# A helical minibinder against a bacterial DUF3088 protein

The target was a bacterial protein containing a DUF3088 domain. Its site combined two helical segments with a short stretch of strand and several loops, offering a small hydrophobic patch bordered by charged side chains and exposed backbone.

Target sequence: MGKHTLFLLSPGFFDGEDGPFFCPHSAALEGLLQYAPELERILEIRRVDFKRPRPDVVDLLGEENQNTPVLIIAENQKVPAQAQVSAETGRAFILGEIAISNFLHSAVGTVKPH

Starting binder, 67 residues: NLAREESEAYLFYYDVAEIVAERFGLTADLSDERKEEVYDRAAEYLYEENLEPDAALIAEILKELAQ

Predicted complex (target, then binder):
């Protein structure tokens, strides 16, 4: 697949009976996408449920790497210096809204996190 | 499928070049046809060199090609 895949946590989730919540880390990237909608041309955005397992994330990164937000590097792209590699699947990924935002800033010049 | 993956990788570089150009106004004076030529040439270079996308480098490439 030519685009990187960005997994975000869908808002309005419950943790047991507690809630509803949104994930502030995913929300930061939702905000970045609002500021720089052109990013959707190079990103496949996928929103997943809070509840584990997160099968779409597990399929790409394995059970030990289900945290979101996460940017999964397209297999036919050079692995960025900031990326980690899943021991289970061999896929490269960048974890967390700050690292993802900084990567996108470096790649295409979008606003960076303060 | 290698042919599809290579095409998608090339198109990724095309989209990155277009984003950088639009964000920094580097091709604003060009016709749509000329823009496509510039983005194709930038993508070809980035793909052949197997470069990690870097907005500053891409901007310099685009400025040269847009002349």
């Amino acid at each position: 697949m030519g685009k990187h895949t960005l997994f975000l946590l869908s808002p309005g989730f419950f943790d047991g009976e507690d809630g509803p919540f949104f994930c502030p880390h995913s929300a930061a990237l939702e905000g970045l996408l609002q500021y720089a909608p052109e990013l959707e041309r190079i990103l496949e955005i996928r929103r997943v449920d809070f509840k584990r397992p997160r099968p779409d994330v597990v399929d790409l990164l394995g059970e030990e790497n289900q945290n979101t937000p996460v940017l999964i590097i397209a297999e036919n792209q050079k692995v960025p210096a900031q990326a980690q590699v899943s021991a289970e699947t061999g896929r490269a990924f960048i974890l967390g809204e700050i690292a993802i935002s900084n990567f996108l800033h470096s790649a295409v010049g979008t606003v960076k996190p303060h | 499928n290698l042919a599809r993956e290579e095409s998608e990788a090339y198109l990724f570089y095309y989209d990155v070049a277009e984003i950088v150009a639009e964000r920094f106004g580097l091709t604003a004076d060009l016709s749509d046809e000329r823009k496509e030529e510039v983005y194709d040439r930038a993508a070809e270079y980035l793909y052949e060199e197997n470069l990690e996308p870097d907005a500053a480098l891409i901007a310099e490439i685009l400025k040269e090609l847009a002349q």

In the starting model, binder helix 1 lay across the target's I42 and V108, with its charged side chains reaching the target's E38 and R41. The binder's loop before helix 3, and the start of that helix, met the target's P80 and S106 to V108. All structures and effects described here came from computation, and none was measured. Each candidate carried mutations in the binder and was compared with the reference, the best design up to that point.

## Helix 1 and the approach to helix 3

The candidate A9V/D15K/P53R scored far below the starting design. Binder A9 had rested on target N76, D15 had formed a salt bridge with target R41, and P53 had lain against target A107. The mutant could not be placed reliably on the target. A lysine facing R41 may have turned attraction into repulsion, but the added bulk at 9 or the loss of a rigid proline could also have contributed.

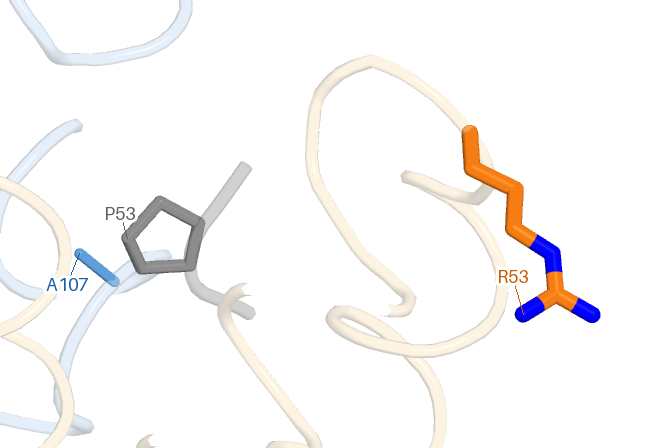
P53R beside target A107, with the variant laid onto the earlier pose, the old side chain in gray, the new one in orange and target residues in blue. Dashes in these pictures mark polar contacts in a single prediction; some don't hold up in repeat predictions, and the text doesn't count them.

For A9Q/L51E, the predicted effect was strongly negative, and no dependable pose emerged. Glutamine put a longer, polar side chain where a methyl group had met target N76. Binder L51 had made no lasting contact with the target, though a charge there might have disturbed the binder's own loop.

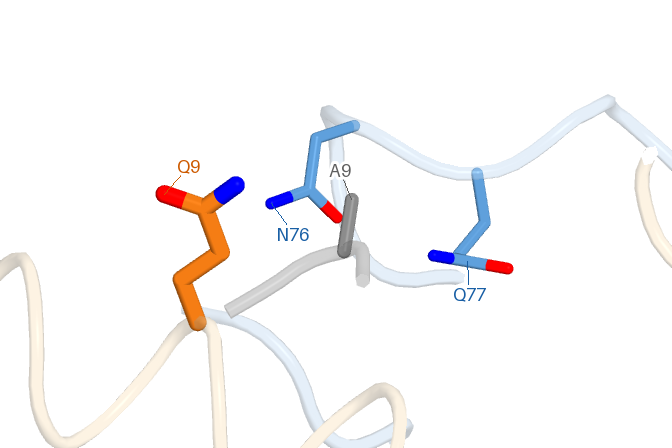
A9Q near target N76 and Q77, with the variant laid onto the earlier pose.

I19F/A55I also scored far below the reference, leaving the binder's placement uncertain. Binder I19 had fitted among target E38, I42 and V108. Binder A55 had touched target V108 while its backbone hydrogen-bonded to that of target S106 and A107. Backbone pairing requires a close approach, so either enlarged side chain could have held the surfaces apart.

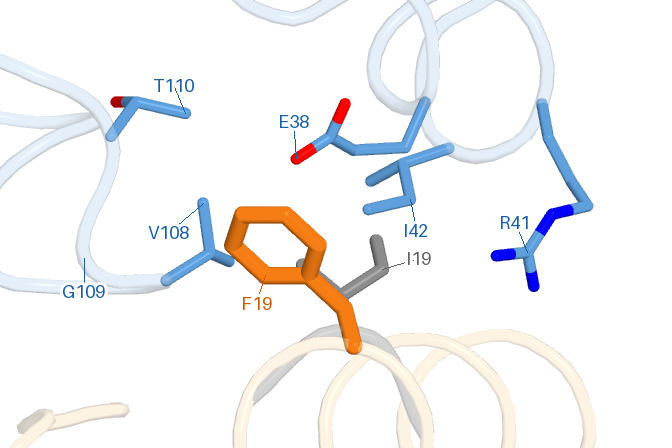
I19F among target E38, R41, I42 and V108.

## The periphery and the salt bridge to target E38

S7D/E49K scored above the starting design and became the reference. Neither binder position had a persistent contact with the target, before or after, so the contacts did not explain the gain. An aspartate near the start of a helix can stabilize it, which suggested a possible effect within the binder.

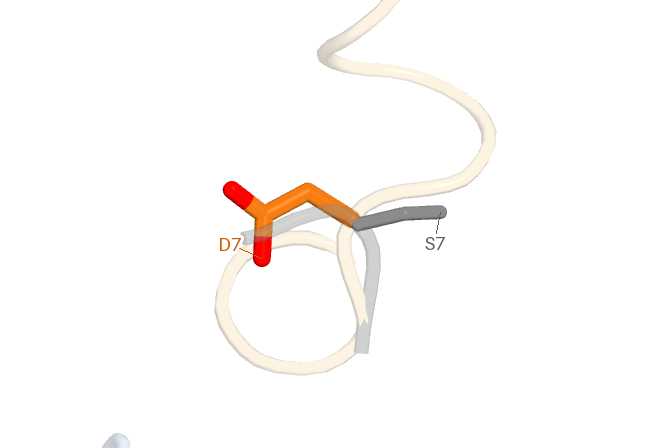
S7D, with no target residue close enough to be drawn.

R23I, tested alone, had a large negative predicted effect. Binder R23 had formed a salt bridge with target E38 and lain along target G109 and T110. Isoleucine has neither the reach nor the charge to do both, and no convincing pose remained. The arginine therefore appeared to anchor this end of helix 1.

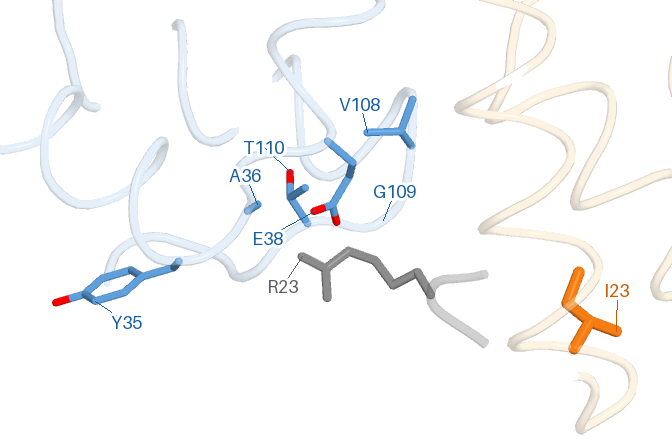
R23I near target E38, G109 and T110, with the variant laid onto the earlier pose.

With R4Y/D54N/A56E the predicted effect was positive, and these mutations joined the reference. Binder positions 4 and 56 stayed clear of steady contact, while N54 grazed target S106 and A107 much as D54 had. No new interaction accounted for the gain, and no single mutation could be credited.

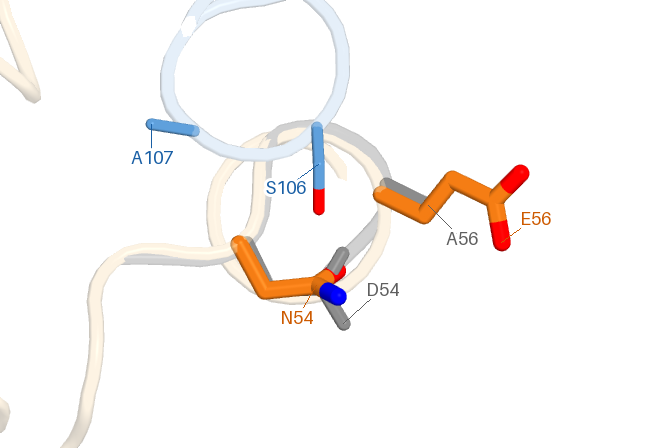
D54N and A56E near target S106 and A107.

N54Y scored far below this new reference. The tyrosine still only brushed target S106 and A107, and neighbouring binder P53 lost its contact with A107. Asparagine and aspartate are both well suited to capping the start of a helix. The aromatic ring may have removed such a cap from helix 3 and shifted the loop, without gaining useful packing.

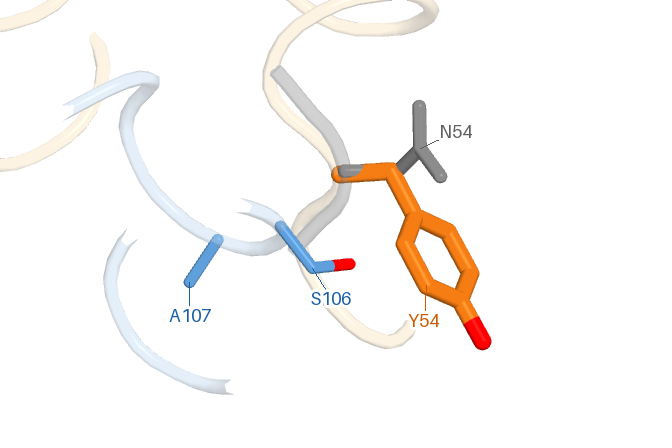
N54Y beside target S106 and A107.

## The packing faces of helices 1 and 3

The predicted effect of E8D/F12A/F24W was strongly negative, with no trustworthy arrangement of the complex. Binder E8 had hydrogen-bonded to the backbone of target M1 and G2, F12 had packed against target H4, I42 and Q77, and F24 had met target G109. Losing the ring at 12 was a plausible cause, although the shorter acid at 8 and the larger ring at 24 could not be excluded.

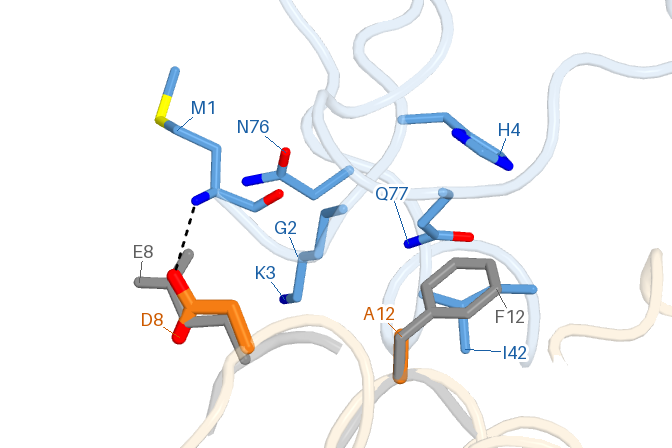
E8D and F12A near target M1, G2, H4, I42 and Q77.

E18N/V20Y scored far below the reference and likewise lacked a reliable pose. Binder E18 had paired with target R41, and V20 had sat against target V108. Asparagine gave up the charge, while tyrosine brought a large ring to a contact made by a compact side chain. Their separate effects were not resolved.

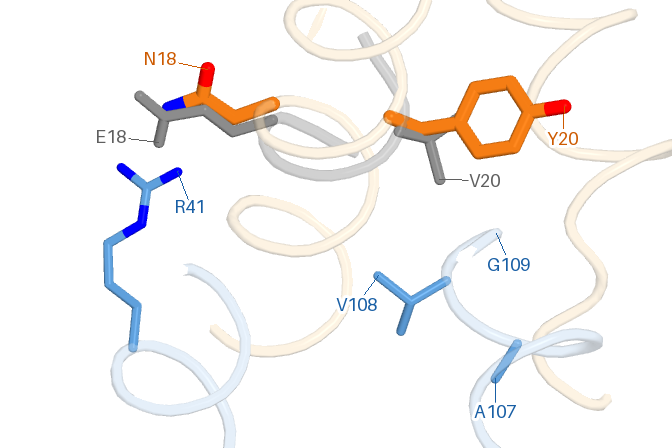
V20Y and E18N near target V108 and R41.

R23V/A55L fell far below the reference as well, and its position on the target was unresolved. Valine, like isoleucine before it, could not replace the salt bridge from binder R23 to target E38. Leucine may also have crowded the backbone pairing with target S106 and A107, but losing the arginine could have been enough.

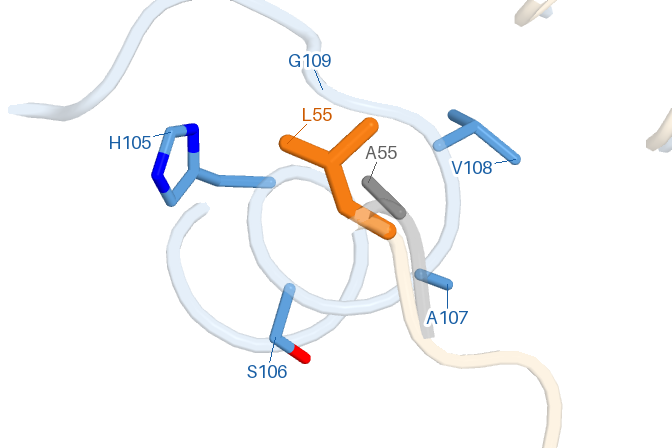
A55L beside target S106, A107 and V108.

For A9L/P53I/A55G the predicted effect was negative. Binder L9 packed on target Q77 instead of N76, and I53 still touched target A107. Binder G55 kept the backbone hydrogen bonds but, lacking a methyl group, lost the contact with target V108. Binder F12 also parted from target H4, and F24 from target G109, suggesting that helix 1 had shifted.

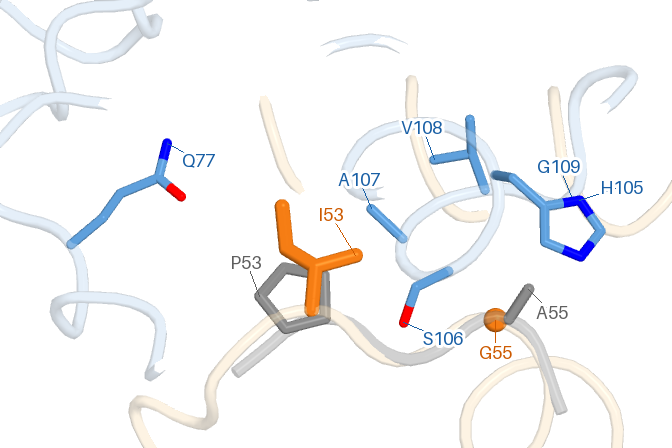
A55G and P53I near target S106, A107 and V108.

## Around target R41

E18T scored above the reference and was carried forward. Binder E18 had packed against target R41 and formed a salt bridge with it, whereas T18 made a hydrogen bond to the same residue. The gain came even though binder V16 lost contact with target I42. Exposed salt bridges often contribute little because water competes for both charges, and a short hydroxyl side chain may have suited the position of R41 better. Evidently a negative charge was not required at 18.

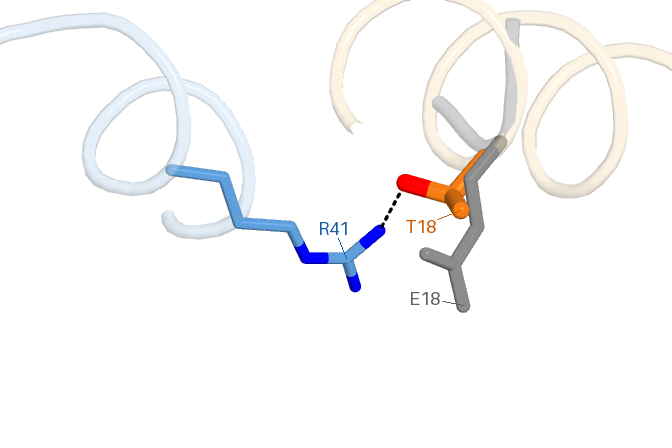
E18T beside target R41.

D15H/I58L scored about level with the reference, which was kept. By this stage binder D15 packed against target R41 without a salt bridge, and histidine preserved that packing. Binder I58 had only skimmed target A107, and leucine made no lasting contact. Neither change seemed to remove anything important.

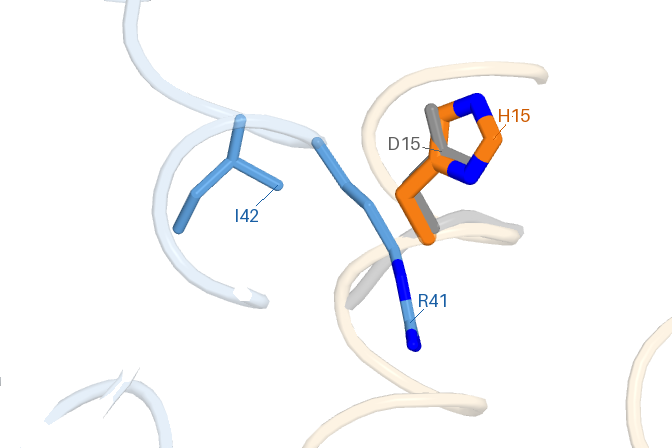
D15H near target R41 and I42.

## Along helix 1

A9P had a negative predicted effect. Proline touched target N76 just as alanine had, so the contacts gave no explanation. Proline lacks a backbone amide hydrogen and restricts backbone geometry, and it may have distorted helix 1 next to binder E8.

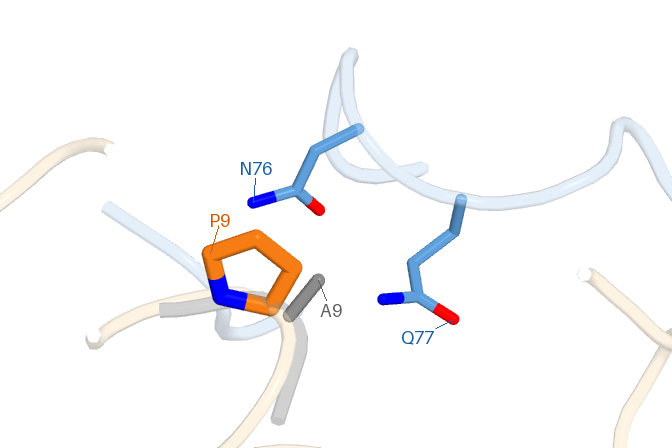
A9P near target N76 and Q77.

Y13F/I58F scored far below the reference, although little changed at the interface. Binder F13 grazed target Q77 as tyrosine had, and F58 lost only a marginal contact with target A107. These changes did not account for so large a drop. The missing hydroxyl at 13 or the added ring at 58 may have upset the binder's internal packing.

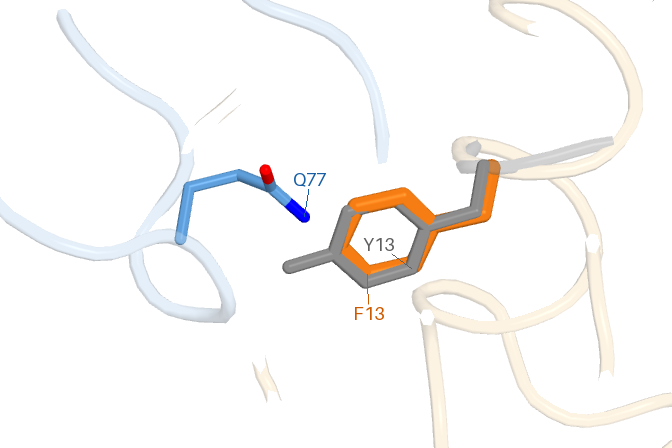
Y13F near target Q77.

The predicted effect of F24Q was neutral, and it was not adopted. In this reference, binder F24 made only glancing contact with target G109, and glutamine made no steady contact. The ring thus appeared to contribute little to the interface.

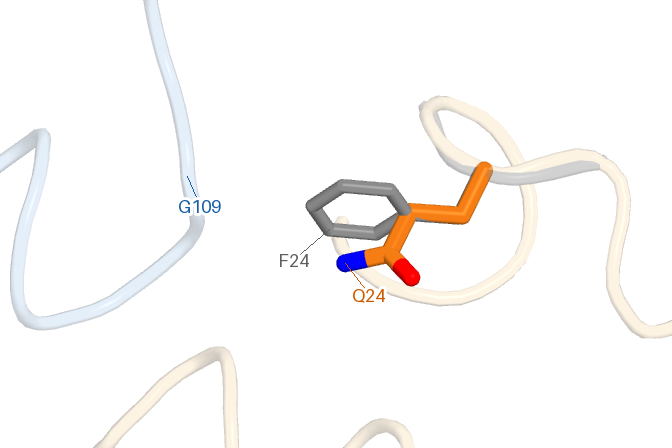
F24Q near target G109.

V16A/A17V/T18E scored below the reference. Binder V16 had packed on target V108, whereas alanine scarcely reached V108 or I42. Binder position 17 remained out of steady contact, and P53 lost its packing on target A107. Glutamate at 18 restored the salt bridge to target R41, but it had already scored below threonine. Thinner hydrophobic packing may have added to the loss.

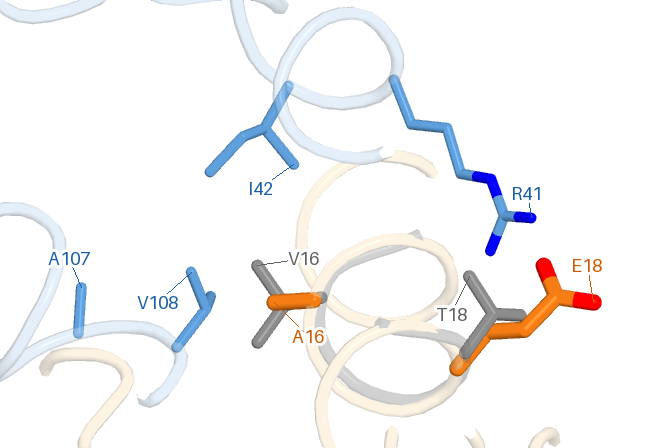
V16A and T18E near target R41, I42 and V108.

F12T/E52K had a large negative predicted effect and gave no credible pose. Binder F12 had spanned target K3, H4, I42 and Q77, a surface too broad for threonine to cover. Binder E52, which had rested on target P80, reversed its charge at the same time. Both candidates that removed the ring at 12 lost their pose, which suggested its importance, though neither tested it alone.

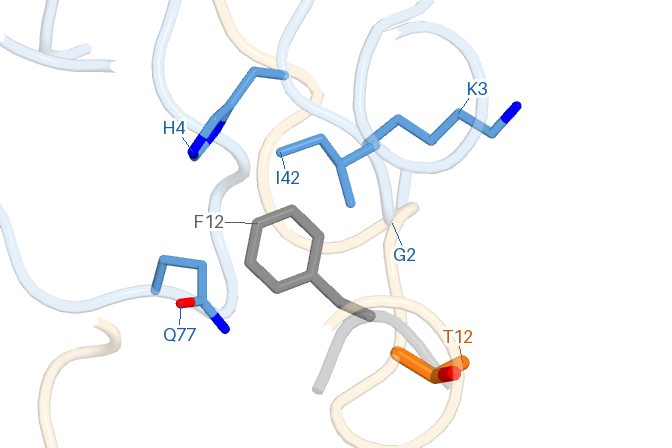
F12T near target K3, H4, I42 and Q77, with the variant laid onto the earlier pose.

## The interface as a whole

The best design overall was the reference established by E18T, carrying R4Y/S7D/E18T/E49K/D54N/A56E. It scored far above the starting design, and its interface was predicted with confidence. In this model target R41 also formed a salt bridge with binder E22.

Final binder: NLAYEEDEAYLFYYDVATIVAERFGLTADLSDERKEEVYDRAAEYLYEKNLEPNAELIAEILKELAQ

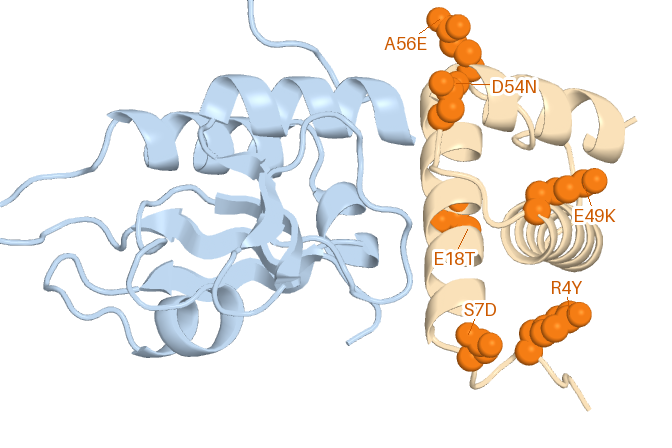
The whole final complex, with the target in pale blue, the binder in pale orange and side chains that differ from the start as orange spheres.

The predictions favored keeping the original hydrophobic face of the binder: an aromatic ring at 12 against target H4 and I42, and compact aliphatic residues at 16, 19 and 20 around target V108. Alanine suited position 55, where it touched V108 and allowed backbone pairing with target S106 and A107. These preferences came from combined mutations and were correspondingly tentative.

Single mutations gave firmer evidence. The predictions favored arginine at binder position 23 opposite target E38, threonine over glutamate at 18 opposite target R41, asparagine over tyrosine at 54, and alanine over proline at 9. Binder E8, which reached the target's N-terminal backbone, and P53, against target A107, stayed in place throughout the accepted designs. Positions 15 and 24 appeared more tolerant. The changes to avoid, on these predictions, were a short hydrophobic residue at 23, proline at 9, a large ring at 54 and, less certainly, a small residue at 12 or added bulk at 19, 20 and 55.